# Shaping a minibinder against a bacterial flavodoxin-like domain

A phenylalanine projects from a helix of the target, a bacterial flavodoxin-like domain-containing protein, and several side chains of the starting minibinder gather around it. The site continues along that hydrophobic helical face and into neighbouring loops. All structures and outcomes described here are computed predictions, and none is measured.

Target sequence: MKAAVVYYSRSGVTKKIAEKVQAKFNADMIFVEPEKAYKSFPGAIIRVIREKKGKKIPAPKEAPADFSAYDTVFIGFPVWAATIPDFLQEYIRQADLAGKRVIPFATAGNNGRDESLAALKALLPDSEITDYFYTSMVEKADADAWLEGIRE

Starting binder: MSEPAKLLEKLLYGDIDEDEDIKKPLKKLAKSSKESRREFVRALFKVFRLLGVDSFEYDEGEEFDVDEYVELIKVLKKELKEHKEKKKKQ

Computed backbone of the complex, before any changes:
């Protein structure tokens, strides 16, 4: 497998899983950032509330990388407002992932498992989305078992 | 209901208007156990769900910045008031 990990992590929780994927599959790491950083838990919530009310879609900092060299793309994200962060959705929408295997992993505080997968499927109708990993308890999650179950 | 969840209800729905009256109990929470802060955040998720901003990743290891949580409480009080007023007009 020739893999990349596309991920965002505000506090490092999602990044810990992304690093396990990198180590397992020798994946290239692609960190996606918003133009304006979300700094803290309460600050991020305030800003997301305001963005949703104002219907303002935050932009990613950079245009998507070239994915032509990869057959497999892992996409890692924290669940925000029951879905994928809006700036990451915008990045994914502009990326050319048609025909790729996409393996999502999501970290959440509480909920958003099914809604996040649905959002990703809507963004990537021409990708094969498999092996979705979701956890609301990162410290207790068995990411190693998940990774062992992924066919190279 | 846990003590941290009762605190959140008091902050959001009680007769607390002054910033210092919000800040003082949050300072106490910031010095409390990780479990108490986690329970407070769990109670916040119920409020987020009511307001349509359900589910956020929370890192128990990040700093509990009291001033930021004071601002969050003030924003949530305003949002909850606006949410109630919209329902009355419908």
């Amino acid at each position: 497998m020739k893999a990349a990990v596309v991920y965002y992590s505000r506090s490092g929780v999602t990044k810990k899983i992304a690093e396990k994927v990198q180590a397992k599959f020798n994946a290239d790491m692609i960190f996606v950032e918003p133009e304006k950083a979300y700094k803290s838990f309460p600050g991020a919530i305030i800003r997301v509330i305001r963005e949703k009310k104002g219907k303002k879609i935050p932009a990613p900092k950079e245009a998507p990388a070239d994915f032509s060299a990869y057959d497999t793309v892992f996409i890692g994200f924290p669940v925000w407002a029951a879905t994928i962060p809006d700036f990451l959705q915008e990045y994914i929408r502009q990326a050319d992932l048609a025909g790729k295997r996409v393996i999502p992993f999501a970290t959440a505080g509480n909920n958003g498992r099914d809604e996040s997968l649905a959002a990703l499927k809507a963004l990537l109708p021409d990708s094969e989305i498999t092996d979705y990993f979701y956890t609301s308890m990162v410290e207790k999650a068995d990411a190693d078992a998940w990774l062992e179950g992924i066919r190279e | 209901m846990s003590e941290p969840a009762k605190l959140l209800e008091k902050l959001l729905y009680g007769d607390i208007d002054e910033d210092e009256d919000i800040k003082k109990p949050l300072k106490k929470l910031a010095k409390s156990s990780k479990e108490s802060r986690r329970e407070f955040v769990r109670a916040l998720f119920k409020v987020f769900r009511l307001l349509g901003v359900d589910s956020f990743e929370y890192d128990e290891g990040e700093e509990f910045d009291v001033d930021e949580y004071v601002e969050l409480i003030k924003v949530l009080k305003k949002e909850l008031k606006e949410h109630k007023e919209k329902k009355k007009k419908q």

This phenylalanine is target Phe41. Binder helices 3 and 4 cover it and the nearby Pro42, Ile45 and Ile46, while their connecting loop runs along the target's loops. Each step makes replacements in the best binder so far, the current lead, and is judged against it.

## Phe45Trp and Ser55Gly

This pair is predicted to be beneficial and becomes the current lead. In helix 3, the larger tryptophan keeps phenylalanine's packing on target Gly109 and Asn110 but leaves Phe41. In the loop, Gly55 exchanges serine's hydrogen bonds to target Ala81 and Asn111 for a backbone bond to Gly109. Glycine's flexibility may help, though neither replacement can be credited separately.

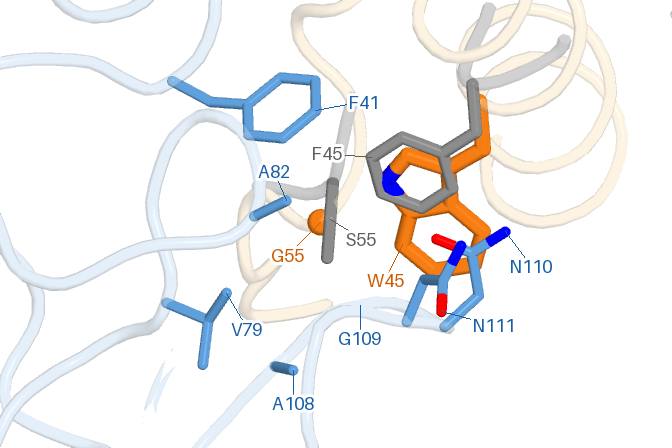
Ser55Gly and Phe45Trp near target Phe41, Gly109 and Asn110, with old side chains gray, new ones orange and target residues blue. Throughout, dashed lines are the polar contacts of just the one model drawn; the description keeps to bonds found in a majority of the models.

## Glu82Arg

The charge reversal is predicted to be neutral and is not retained. A salt bridge from helix 4 to target Lys53 gives way to neighbouring positive charges, suggesting that this bridge contributes little.

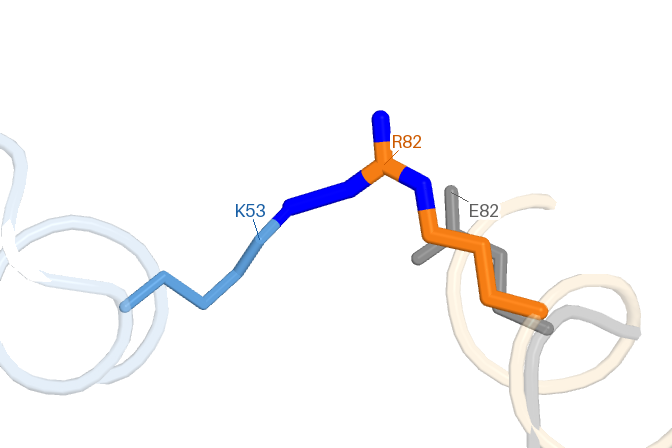
Glu82Arg beside target Lys53.

## Gly55Tyr and Glu79Leu

Predicted affinity decreases, and the current lead stands. Tyr55 packs on target Ala108 and Gly109 but loses glycine's backbone bond. Leu79, in helix 4, still touches target Ile49 but cannot pair with Lys53. Either loss could be responsible.

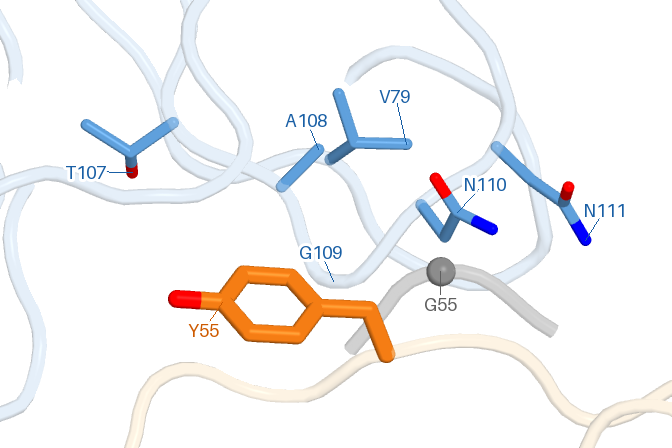
Gly55Tyr near target Ala108, Gly109 and Asn110.

## Glu57Gln, Leu72His and Glu79Arg

Together these are expected to reduce affinity sharply and are discarded. In the loop, Gln57 lacks glutamate's hydrogen bond to target Thr107. The more polar His72, in helix 4, loses leucine's packing on target Ile45, while Arg79 gives up the Lys53 salt bridge and only grazes Ile49. With the damage so dispersed, no single cause stands out.

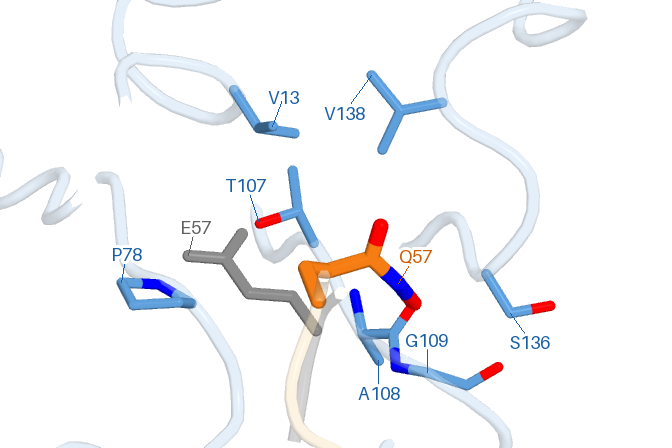
Glu57Gln among target Pro78, Thr107 and Ala108.

## Glu79Pro

Proline is predicted to destabilize the complex and is rejected. Packing on target Ile49 and both salt bridges to Lys53, from binder Glu79 and Glu82, disappear. Lacking a backbone amide hydrogen, proline may also distort helix 4.

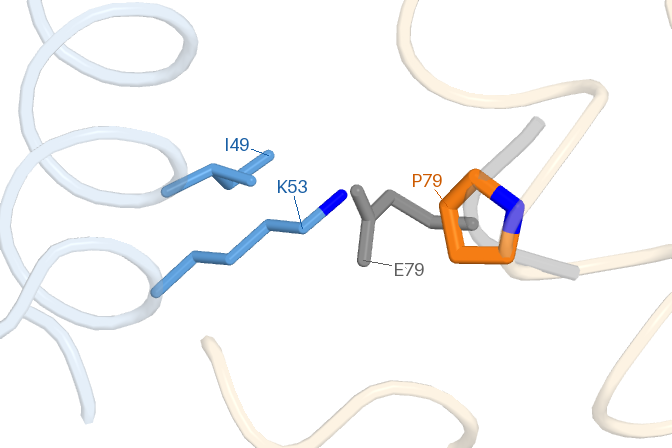
Glu79Pro opposite target Ile49 and Lys53.

## Phe56Tyr, Glu62Asp and Leu76Ala

This combination is predicted to be strongly deleterious and is dropped. In the loop, Tyr56 hydrogen-bonds to target Arg10 but loses phenylalanine's packing on Val48 and Ala81 and its backbone bond to Gly109. The shorter Asp62 loses the Arg10 salt bridge, and Ala76 in helix 4 relinquishes a faint contact with target Ile49. A hydroxyl may suit the hydrophobic seat of residue 56 poorly, but its effect is not isolated.

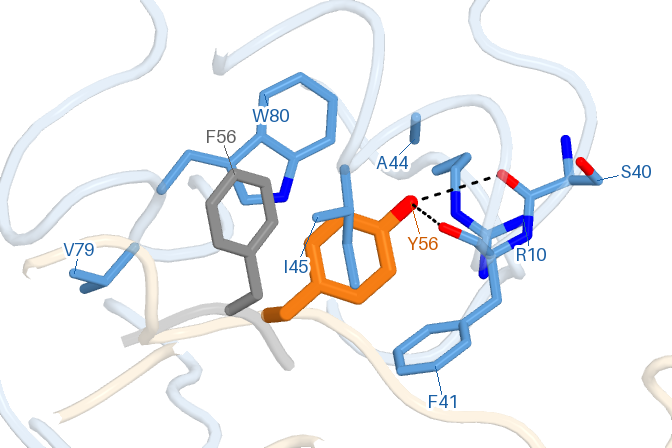
Phe56Tyr among target Arg10, Phe41, Ile45 and Trp80.

## Trp45Thr and Leu72Tyr

Predicted affinity falls steeply, so neither is kept. The small threonine abandons tryptophan's packing on target Gly109 and Asn110. Tyr72 gains a hydrogen bond to target Ser40 but leaves Ile45. The new bond apparently cannot make up for the lost packing.

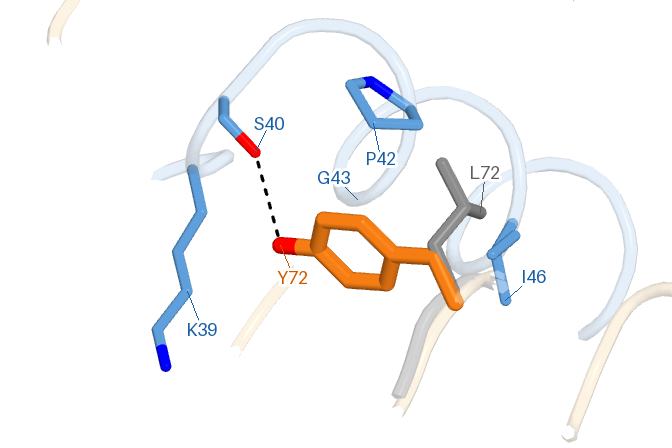
Leu72Tyr near target Ser40, Pro42 and Ile46, with the old binder laid onto the new pose.

## Glu68Gly

Removing this helix 4 side chain is expected to enhance affinity, and the variant becomes the current lead. Glu68 hydrogen-bonds to target Ser40 and packs on Pro42, whereas glycine makes almost no contact. Binder Asp65 takes over both roles, so the gain may come from making room for a better-placed neighbour.

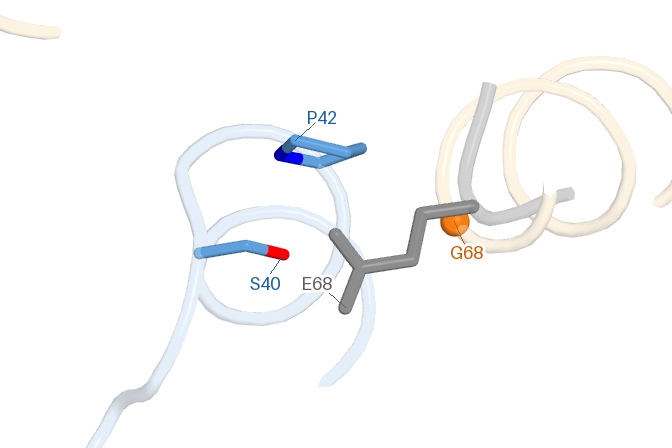
Glu68Gly beside target Ser40 and Pro42.

## Asp54Leu, Gly55Val and Gly68Trp

The three are predicted to be very harmful and are set aside. Leu54 packs on target Ala81 and Ala82 but forfeits aspartate's hydrogen bonds to Ala82, Asn110 and Asn111. Where the glycines make little contact, Val55 rests on target Ala108 through Asn111, and Trp68 on Pro42, Gly43 and Ile46. Binder Glu57 also loses its backbone bond to target Val79, hinting that the added bulk displaces the loop.

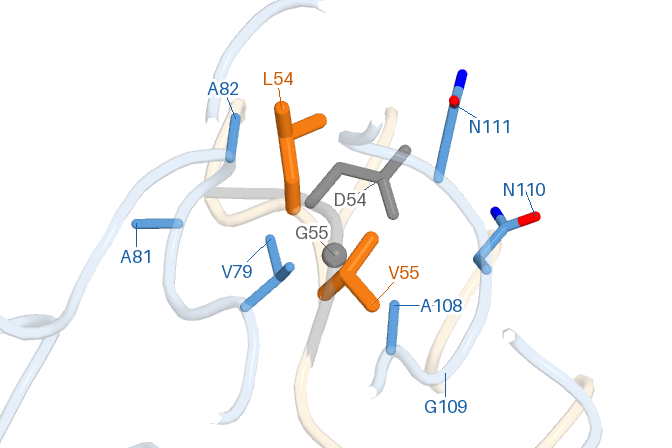
Gly55Val and Asp54Leu near target Ala81, Ala82, Asn110 and Asn111.

## Glu57Asp and Tyr69Phe

The pair is predicted to be deleterious and is not adopted. Asp57 keeps the hydrogen bond to target Thr107 but loses glutamate's bonds to Thr14 and Val79 and its packing on Val13 and Pro78. In helix 4, Phe69 covers target Phe41 and Pro42 as tyrosine does. The contacts thus point toward aspartate's shorter reach.

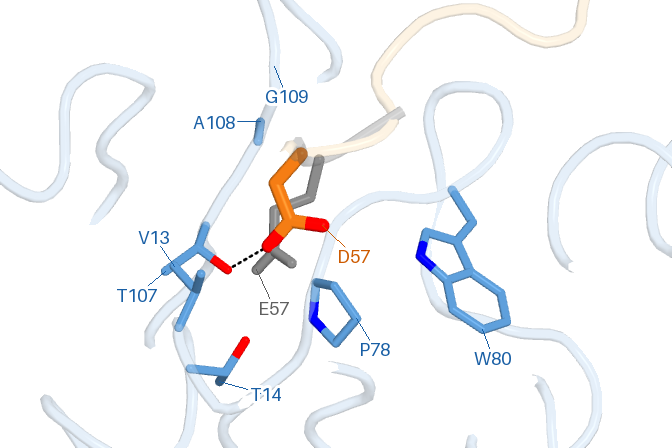
Glu57Asp among target Thr14, Pro78 and Thr107.

## Tyr69Phe

Alone, this replacement is predicted to be harmless, and the current lead stays. Either ring packs on target Phe41 and Pro42, so the hydroxyl seems dispensable. This further implicates Glu57Asp in the preceding step.

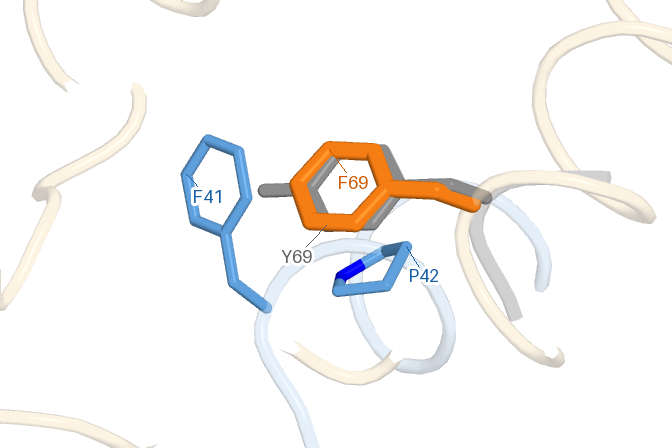
Tyr69Phe against target Phe41 and Pro42.

## Val53Leu, Asp54Gly and Tyr69Phe

Predicted affinity increases, and all three enter the current lead. In the loop, the longer Leu53 packs on target Ile49 and Ala81, which valine only brushes. Gly54 surrenders aspartate's hydrogen bonds, but the backbone of binder Gly55 gains bonds to target Ala82 and Asn111. Phe69 keeps the same contacts and is predicted to be neutral alone, so the benefit probably comes from one or both loop replacements.

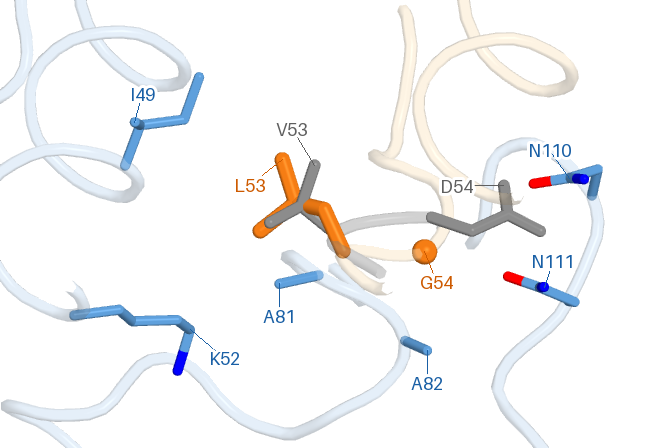
Asp54Gly and Val53Leu near target Ile49, Ala81, Ala82 and Asn111.

## Glu57Met

Methionine is expected to reduce affinity and is not kept. It packs broadly, reaching target Ser136 and Val138, but loses the hydrogen bonds to Thr14, Thr107 and Val79. Together with the aspartate result, this suggests that the pocket needs both length and a polar tip.

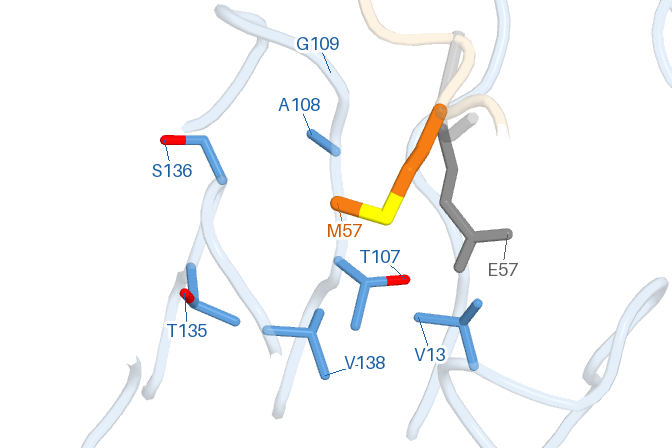
Glu57Met among target Val13, Thr107, Ser136 and Val138.

## Glu62Asp and Phe69Tyr

These are predicted to be neutral, leaving the current lead in place. Asp62 preserves the salt bridge to target Arg10 this time, and Tyr69 preserves the packing on Phe41 and Pro42. Glu62Asp alone therefore seems unlikely to explain the earlier steep decline.

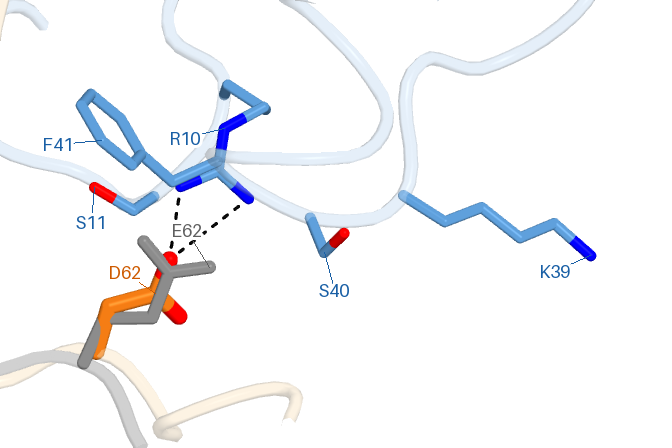
Glu62Asp near target Arg10 and Phe41.

## Asp59Tyr

Predicted affinity is essentially unchanged, and aspartate stays. This loop position still packs on target Ser11 and Val13, trading a hydrogen bond to Ser11 for contact with Glu139. The gain and loss may cancel.

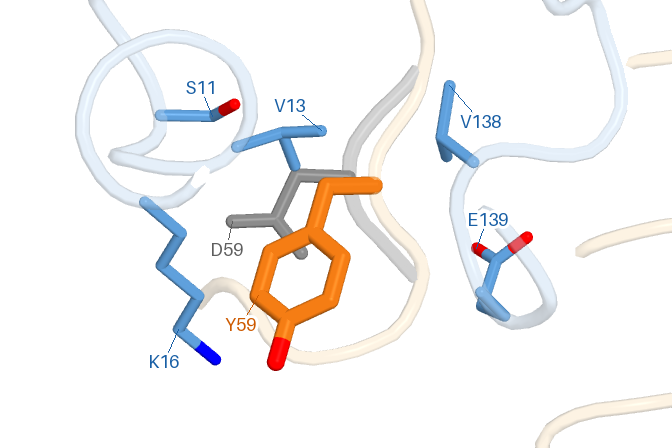
Asp59Tyr near target Ser11, Val13 and Glu139.

## Asp59Asn

The amide is predicted to be neutral and is not carried forward. It retains aspartate's packing on target Ser11 and Val13 and hydrogen-bonds to the Ser11 backbone. A negative charge appears unnecessary here.

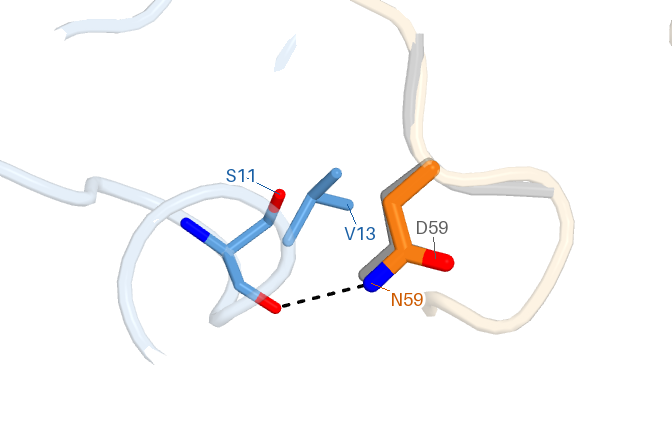
Asp59Asn beside target Ser11 and Val13.

## Tyr58Trp

Enlarging this loop aromatic is expected to leave affinity about the same, so tyrosine remains. Both rings pack on target Phe41, and the larger one finds no additional partner.

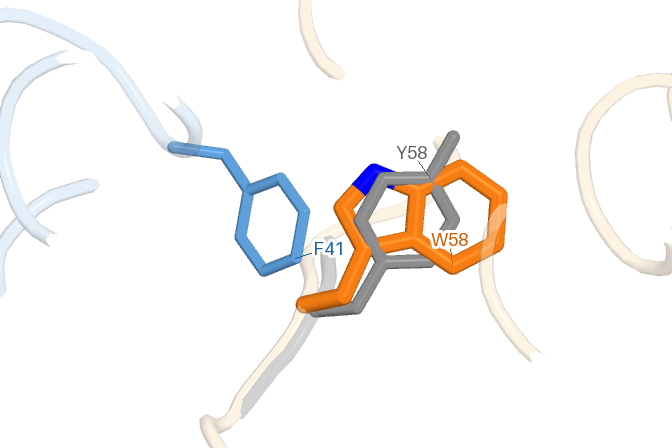
Tyr58Trp against target Phe41.

## What the target wants from a binder

The best design carries Phe45Trp, Val53Leu, Asp54Gly, Ser55Gly, Glu68Gly and Tyr69Phe. Its predicted affinity is far above that of the starting binder, and its interface is modelled with confidence.

Final binder: MSEPAKLLEKLLYGDIDEDEDIKKPLKKLAKSSKESRREFVRALWKVFRLLGLGGFEYDEGEEFDVDGFVELIKVLKKELKEHKEKKKKQ

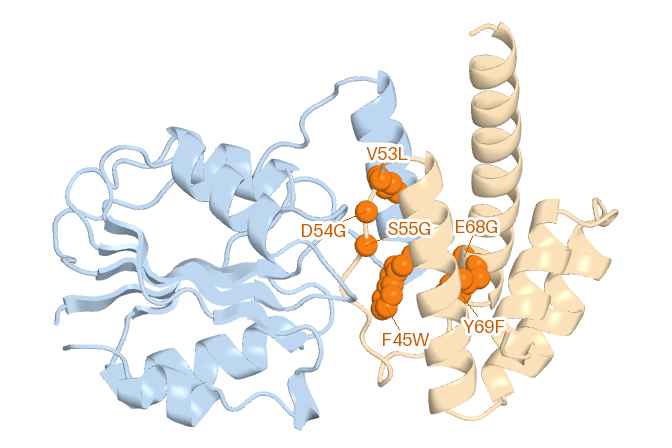
The final complex, with the target pale blue, the binder pale orange and side chains that differ from the start shown as orange spheres.

The predictions favor hydrophobic cover for the target's helix: aromatic rings at binder positions 58 and 69 on Phe41, and Leu53, Phe56 and Leu72 along Ile45 to Ile49. Binder Trp45 covers target Gly109 and Asn110. They also favor glycine at binder positions 54 and 55, where the backbone approaches the target's loops, and at 68, which lets binder Asp65 reach target Ser40. The preferences at 45, 53 to 56 and 72 rest on combined replacements and are less certain.

Among polar residues, the clearest predicted preference is for binder Glu57, which reaches target Thr14 and Thr107. Binder Glu79, facing target Ile49 and Lys53, is also worth keeping. Position 62 accepts either acid opposite target Arg10, while 59 and 82 tolerate changes of charge.

The predictions argue against a shorter or nonpolar side chain at binder position 57 and against proline at 79. More tentatively, they disfavor bulk at 55 and 68, a small residue at 45, and polar rings at 56 and 72.